A phenylalanine on a β-strand marks the binding site of this target, a Streptomyces protein annotated as an EF hand. It lies where a broad hydrophobic surface meets a cluster of charged side chains. The binder is a 63-residue miniprotein that lays two helices across the target's strands.

Target sequence, possibly one domain of the protein: MRHPLSVTAARSLLAAVLTASAAAAAVTPAAAEVLVDDFDVTRTDTFTVPLEGCLPADLLGTATVTEHSIGRVVQTPGAVVVKGVDLFDFRMTFPDGRYVDSGVDQERFTAVFTEPRRIAVASIDSRDERTLHAPDGTPIGTLSIRETYDVVYRDTNGNGEPDPGEITTERHRFRLTCG

Starting binder sequence: MARRIRRRRKRGFFKFLKALRQALQELKNNPPKTGKTPSQAVEDVFDDGFDLLVSIFFGIFDD

In silico complex, binder last:
């Protein structure tokens, strides 16, 4: 029966039009499922890499790297959120006997992907500090990295990457020193 | 030099975001075919992309 509830339905239609900008929201499904799942993964391998910032980029050392990634995934019909921390521990030697002691560097990250509007929000916050030693153990330099990166973008072309035309907010703070 | 390293780290971060988004989107679109949980899909991105993540960490990147 069309009667006074039509005014309430009109307000609900405005709210539904805002939520139904996706055109599929004629009914908000009662099956709005939230999935929460934790991850905890560790990998170790050996790499040939520079210590750029303290040593020339063409001087390569042997690094044994352990990465421990710990975090959580939350999945809903409208969004996926990934939040966690990467812990990097490495030891590094150079052909002339210089070395880096093992330690743990930290990189915190968050990524949010929304649907159907395909808005992505991501951030990292990194703190790294390593000391380079002479072969006799004398410290000769400390590499320090501080980094934050925050980005909001829309993935309108569906490739998963931001390109410059799709970024609405971006802030990158990066400091690298060796002393 | 720090400007060049900064650009490489940003490029690597976006490649990681792409891999992460694609893995999670694929899981959401085709869950029976993948047979994975969301956390397993993320773990596979870290496993498959270990070299990329190390390259980001060290600020190195092959163009």
């Amino acid at each position: 029966m069309r009667h006074p509830l039509s005014v309430t339905a009109a307000r609900s239609l405005l709210a539904a039009v805002l939520t139904a900008s996706a055109a599929a929201a004629a009914v908000t499904p009662a099956a709005a499922e939230v999935l929460v799942d934790d991850f905890d993964v560790t990998r170790t391998d050996t790499f040939t890499v520079p210590l750029e910032g303290c040593l020339p980029a063409d001087l390569l050392g042997t690094a044994t790297v352990t990465e421990h990634s710990i975090g959580r995934v939350v999945q809903t019909p409208g969004a996926v959120v990934v939040k966690g921390v990467d812990l990097f521990d490495f030891r590094m030697t150079f052909p002339d006997g210089r070395y880096v002691d093992s330690g743990v560097d930290q990189e915190r990250f968050t990524a949010v992907f929304t649907e159907p509007r395909r808005i992505a929000v991501a951030s990292i916050d990194s703190r790294d500090e390593r000391t380079l030693h002479a072969p006799d153990g004398t410290p000769i330099g400390t590499l320090s990295i501080r980094e934050t990166y925050d980005v909001v973008y829309r993935d309108t072309n569906g490739n998963g990457e931001p390109d410059p035309g799709e970024i609405t907010t971006e802030r990158h703070r990066f400091r690298l020193t060796c002393g | 030099m720090a400007r060049r390293i900064r650009r490489r780290r940003k490029r690597g971060f976006f490649k990681f975001l792409k891999a992460l988004r694609q893995a999670l989107q694929e899981l959401k679109n085709n869950p029976p075919k993948t047979g994975k949980t969301p956390s397993q899909a993320v773990e596979d991105v870290f496993d498959d992309g270990f070299d990329l993540l190390v390259s980001i960490f060290f600020g190195i990147f092959d163009d």

That phenylalanine, target F113, lies under helix 1 of the binder, while helix 2 runs from target F39 toward F90. All structures and binding effects here are computed predictions, not experimental measurements. Substitutions are always in the binder, and each candidate is compared with the working design, the best sequence so far.

## Candidate 1

With D51M + F57L, predicted binding is essentially unchanged. Position 51 in helix 2 hardly engages the target as either residue. Leucine at 57 keeps target F88 and trades F90 and D105 for R130, suggesting that the ring is dispensable. The starting sequence remains the working design.

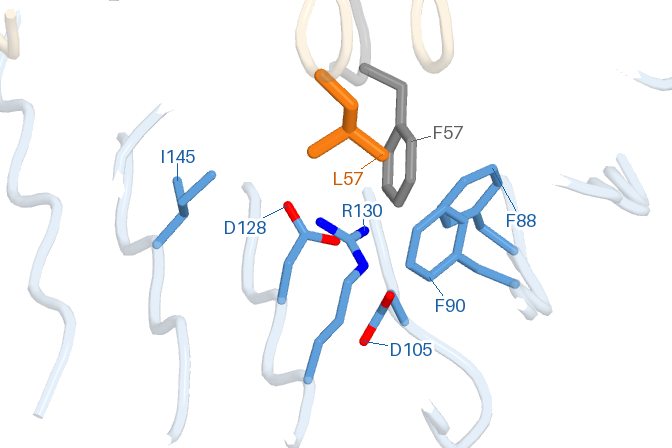
F57L near target F88, F90, D105 and R130, with the old side chain gray, the new one orange and target residues blue. Only one of the repeated predictions is pictured each time, with dashes for its possible hydrogen bonds; a bond that most other predictions lack is treated as absent in the text.

## Candidate 2

L24F + V54S also leaves predicted binding about the same. The ring at 24 in helix 1 adds target V73 and V82 to V80 and F113, while serine at 54 largely withdraws from target F47. A gain and a loss may cancel, and neither substitution is kept.

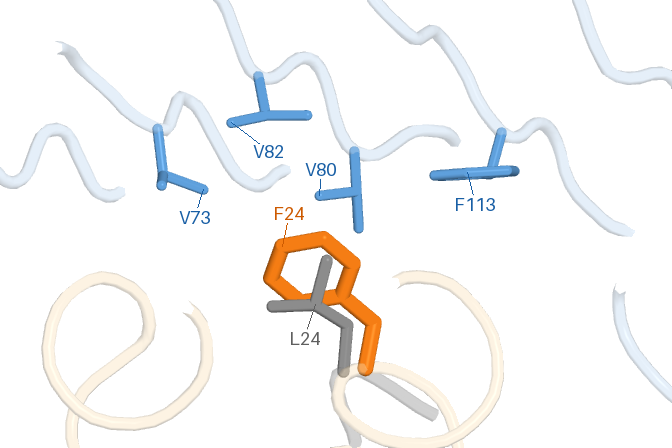
L24F among target V73, V80, V82 and F113.

## Candidate 3

R9K + F58L is level with the working design by the score and is set aside. Lysine at 9 preserves the salt bridge from helix 1 to target E147. Leucine at 58, late in helix 2, loses target V49 and V65 but keeps F90 and reaches R130. Conserving charge and hydrophobicity may explain the tolerance.

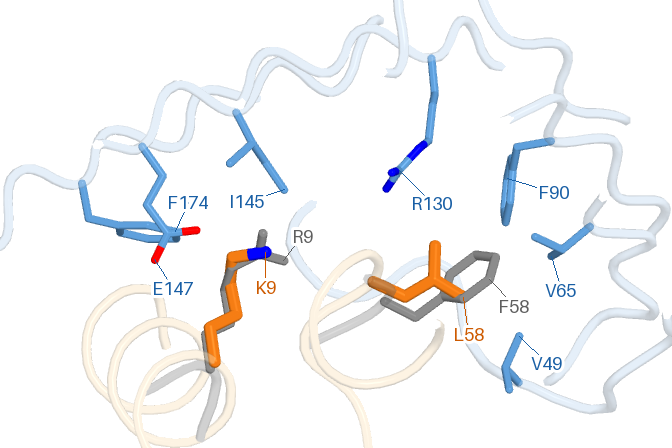
F58L and R9K with target V49, V65, F90, R130, E147 and F174.

## Candidate 4

Q22N makes no appreciable difference to predicted binding and is not retained. The shorter amide loses the hydrogen bond from helix 1 to the backbone of target N159, so that loop contact probably contributes little.

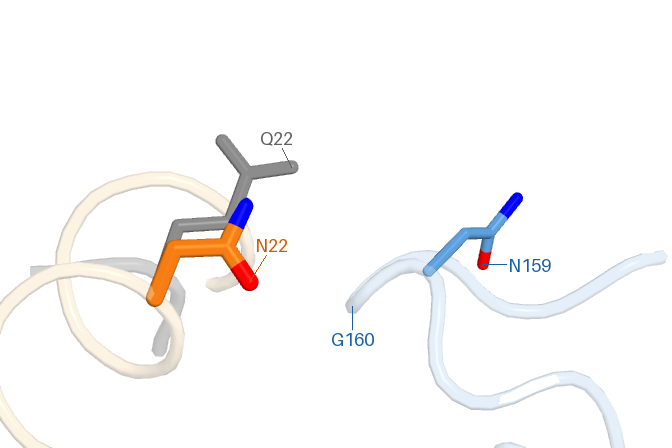
Q22N beside target N159 and G160.

## Candidate 5

I5F is about as likely to bind as the working design, by the model. Near the start of helix 1, the ring rests against target F174 and L176 as isoleucine does, but loses E52. Extra bulk brings no evident benefit, and isoleucine stays.

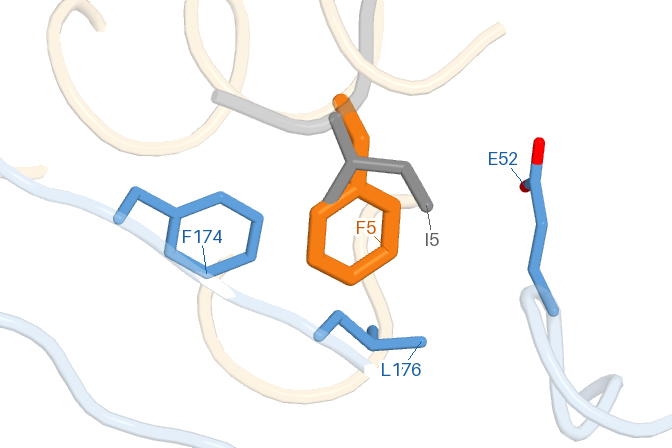
I5F with target E52, F174 and L176.

## Candidate 6

E43K + F58Q is predicted to diminish binding. Lysine at 43 in helix 2 loses target F39 and the hydrogen bond to the D40 backbone. Polar glutamine at 58 abandons the hydrophobic patch of target V49, V65 and F90. Either loss could be responsible, and both substitutions are discarded.

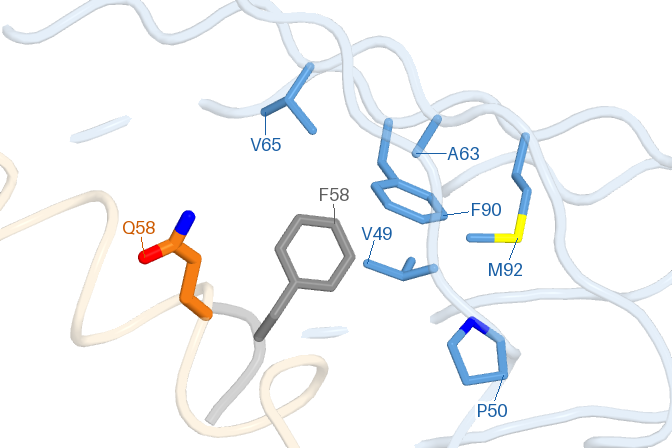
F58Q near target V49, V65, F90 and M92.

## Candidate 7

R9E + E43Q is predicted to destabilize the complex and is rejected. Charge reversal at 9 replaces the salt bridge to target E147 with a likely repulsion. Glutamine at 43 keeps only target V41, losing F39 and the D40 backbone bond despite resembling glutamate in shape.

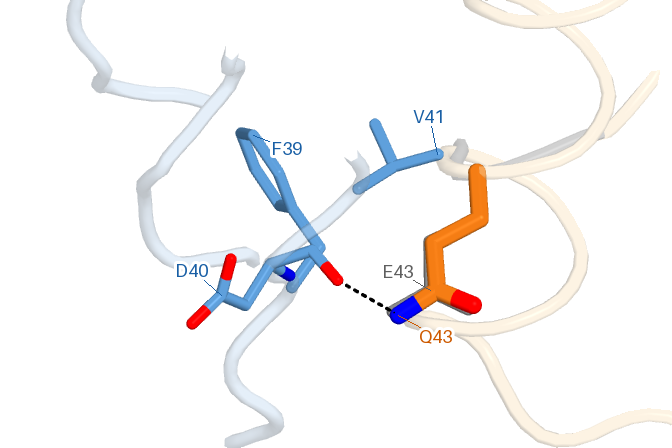
E43Q beside target F39, D40 and V41.

## Candidate 8

K28R + D47R is predicted to boost binding and becomes the working design. At the end of helix 1, lysine hydrogen-bonds to the backbone of target P77, whereas arginine's broad guanidinium group also reaches T76 and A79. Binder R47 stays against target R43 and adds a backbone hydrogen bond. The two contributions cannot be separated.

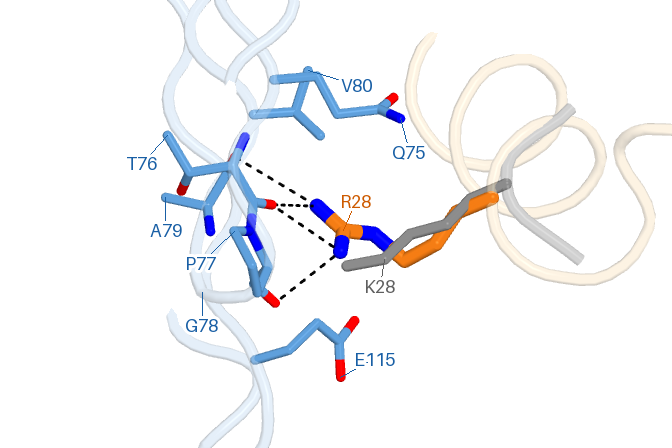
K28R with target Q75, T76, P77 and A79.

## Candidate 9

P38V + E43L + R47E is inferior by the score and is dropped. Valine at 38 loses proline's contacts with target L35 and V73, and leucine at 43 no longer holds target F39, D40 or V41. A new salt bridge from binder E47 to target R43 evidently fails to compensate.

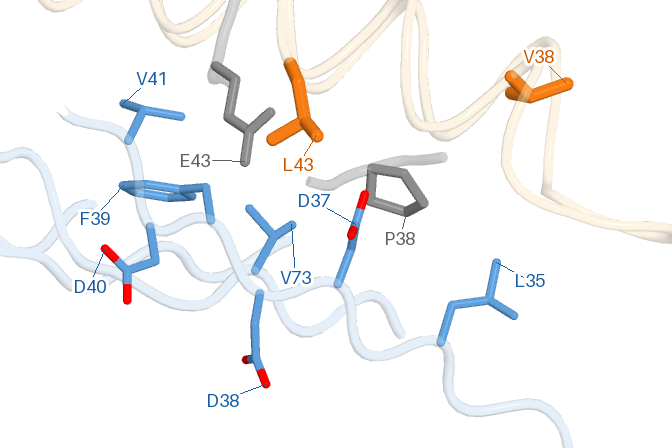
E43L and P38V with target L35, F39, D40, V41 and V73.

## Candidate 10

With R6A, predicted binding is improved, and the substitution is carried forward. Arginine at this helix 1 position touches target H172 and F174 and bonds to the H172 backbone, whereas alanine keeps only F174. The contacts do not explain the gain, although alanine's helix propensity, or less charge in an arginine-rich stretch, might.

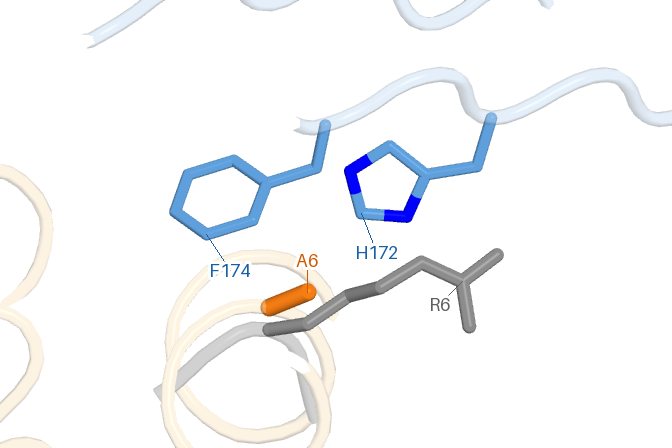
R6A beside target H172 and F174.

## Candidate 11

E43D is less likely to bind, by the model, so glutamate stays. Aspartate retains target V41 and the D40 backbone bond but loses F39. This lone substitution preserves charge, which suggests that side-chain length matters here.

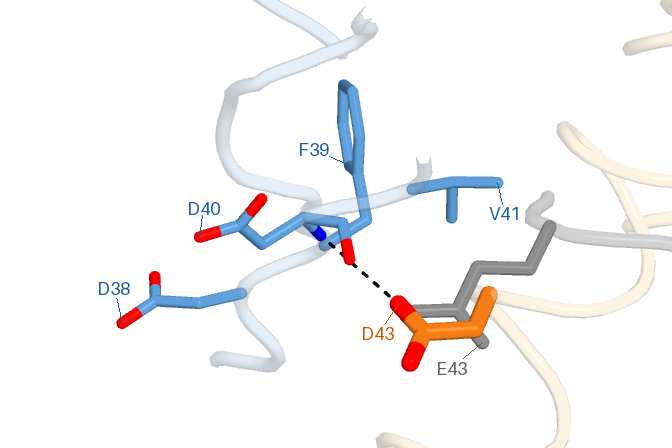
E43D with target D38, F39, D40 and V41.

## Candidate 12

Predicted binding is reduced by L27M + E43K, and neither is kept. Position 27 gives up only a marginal contact with target Q75. Lysine at 43 keeps target F39 and V41 this time, but lacks the D40 backbone bond. Of the residues tried at 43, only glutamate combines that bond with the F39 contact.

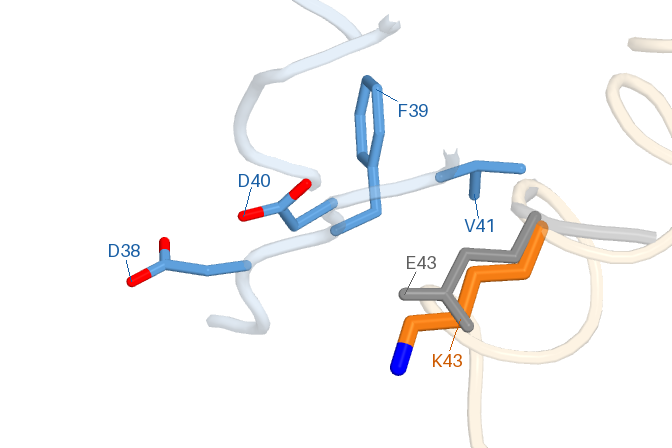
E43K near target F39, D40 and V41.

## Candidate 13

R21E + Q25R + F57Q is predicted to stabilize the complex, and all three enter the working design. The salt bridges to target E115 and D155 pass from position 21 to the previously almost idle position 25, one helical turn along. Binder E21 stays against target F113 and hydrogen-bonds to Y153, despite the like charge of D155 nearby. Binder Q57 keeps target F88, loses F90 and D128, and gains a backbone hydrogen bond with R130.

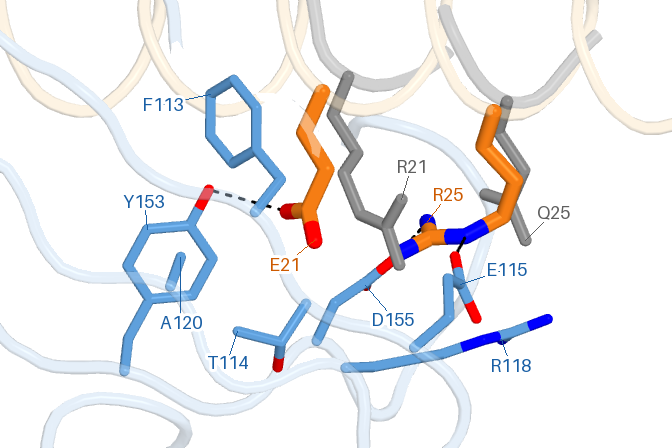
R21E and Q25R with target F113, E115, R118, Y153 and D155.

## Candidate 14

The reversion E21R is predicted to diminish binding sharply and is rejected. The hydrogen bond to target Y153 disappears, and binder R21 and R25 now share target E115 and D155, both close to target R118. Crowded positive charge is a plausible cause, so the penalty may depend on having arginine at 25.

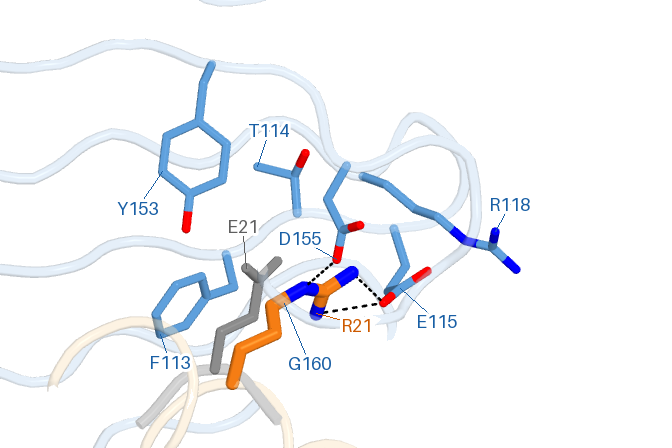
E21R among target F113, E115, R118, Y153 and D155.

## Candidate 15

L53A leaves predicted binding effectively unchanged and is not adopted. Alanine still touches target F88 from helix 2, so the rest of the leucine side chain appears to add little.

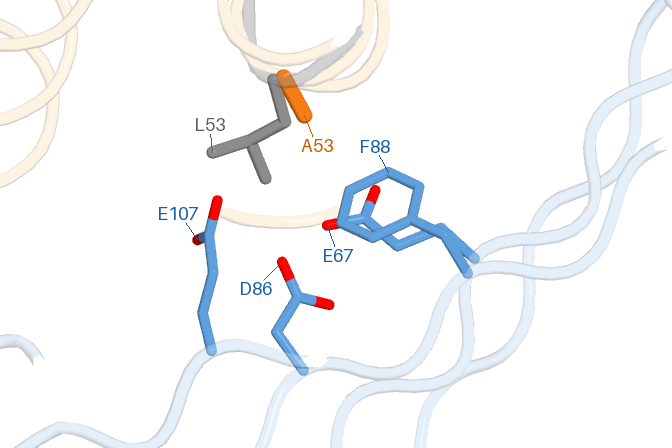
L53A near target E67, D86 and F88.

## Candidate 16

F13Y + S39G is comparable by the score, and the working design stands. Tyrosine at 13 keeps the ring's contacts and adds hydrogen bonds to target E107 and E147. Glycine at 39 loses target D38 and F39, leaving a backbone bond with D37. These effects may offset each other.

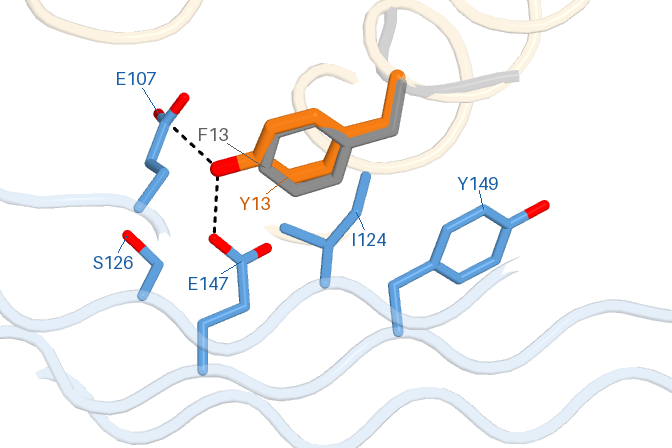
F13Y with target E107, I124, E147 and Y149.

## Candidate 17

A6T + K18L + L20V is predicted to destabilize the complex and is discarded. Leucine at 18 cannot reproduce lysine's salt bridges to target D155 and E166 or its hydrogen bond to N157. Valine at 20 loses target V82, while threonine at 6 regains target H172. The lost polar network is a likely cause, though it is not tested alone.

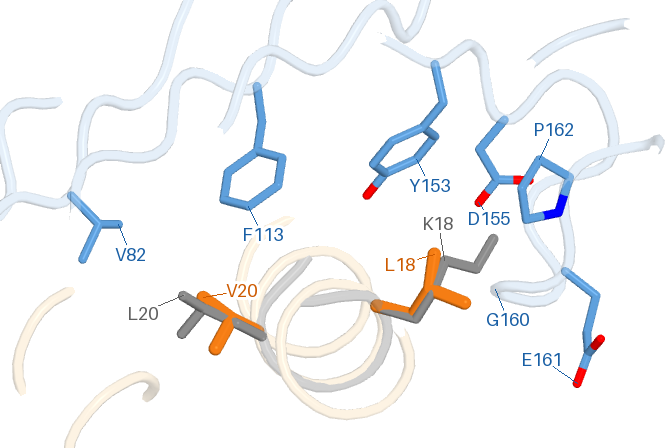
K18L and L20V with target V82, F113, Y153, D155 and P162.

## Candidate 18

With F13Y + L53A, predicted binding is about the same, and neither is retained. Binder Y13 adds a hydrogen bond to target E147, and binder A53 keeps target F88. Since L53A alone is neutral, the hydroxyl seems to offer little, perhaps because its bond merely replaces bonds to water.

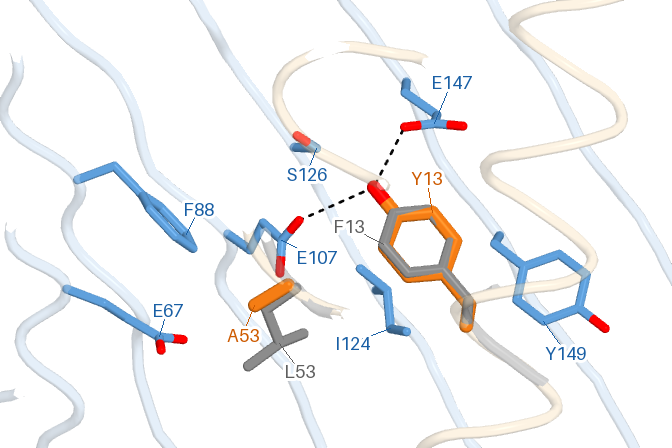
F13Y and L53A with target F88, E107, I124, E147 and Y149.

## The final design

Candidate 13 is the best design overall and is far superior to the start by the score. It carries R6A + R21E + Q25R + K28R + D47R + F57Q, and its interface is predicted with confidence.

Final binder sequence: MARRIARRRKRGFFKFLKALEQALRELRNNPPKTGKTPSQAVEDVFRDGFDLLVSIQFGIFDD

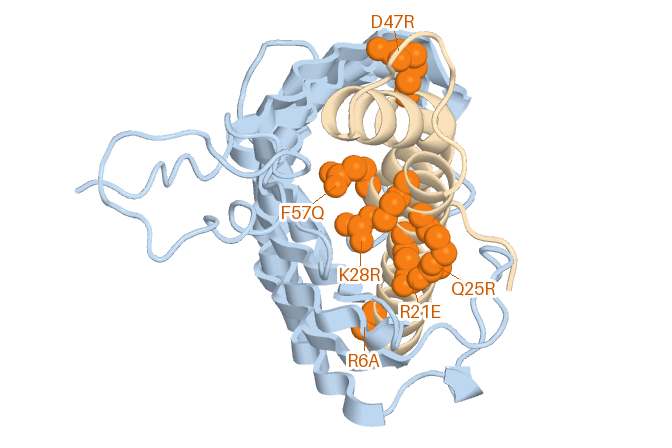
The final complex, with the target pale blue, the binder pale orange and side chains that differ from the start as orange spheres.

## What the target wants

The predictions favor a hydrophobic face bordered by well-placed polar groups. In helix 1, binder F13 covers target I124 and Y149, and binder L20 and L24 flank target F113. In helix 2, binder V42, F46, F50 and F58 cover the strands from target F39 to F90, although the first three are never varied.

Among the binder's polar positions, the clearest preferences are glutamate at 43, which spans target F39 to V41, and glutamate at 21 when arginine occupies 25. Alanine is favored over arginine at 6. Evidence from combined substitutions also supports a positive charge at 9, lysine at 18 and arginines at 28 and 47.

The predictions argue against shortening or otherwise replacing binder E43, pairing arginines at 21 and 25, and, less certainly, making position 58 polar. Positions 53 and 57 tolerate smaller side chains, while a ring at 5 or a hydroxyl at 13 brings no predicted gain in binding.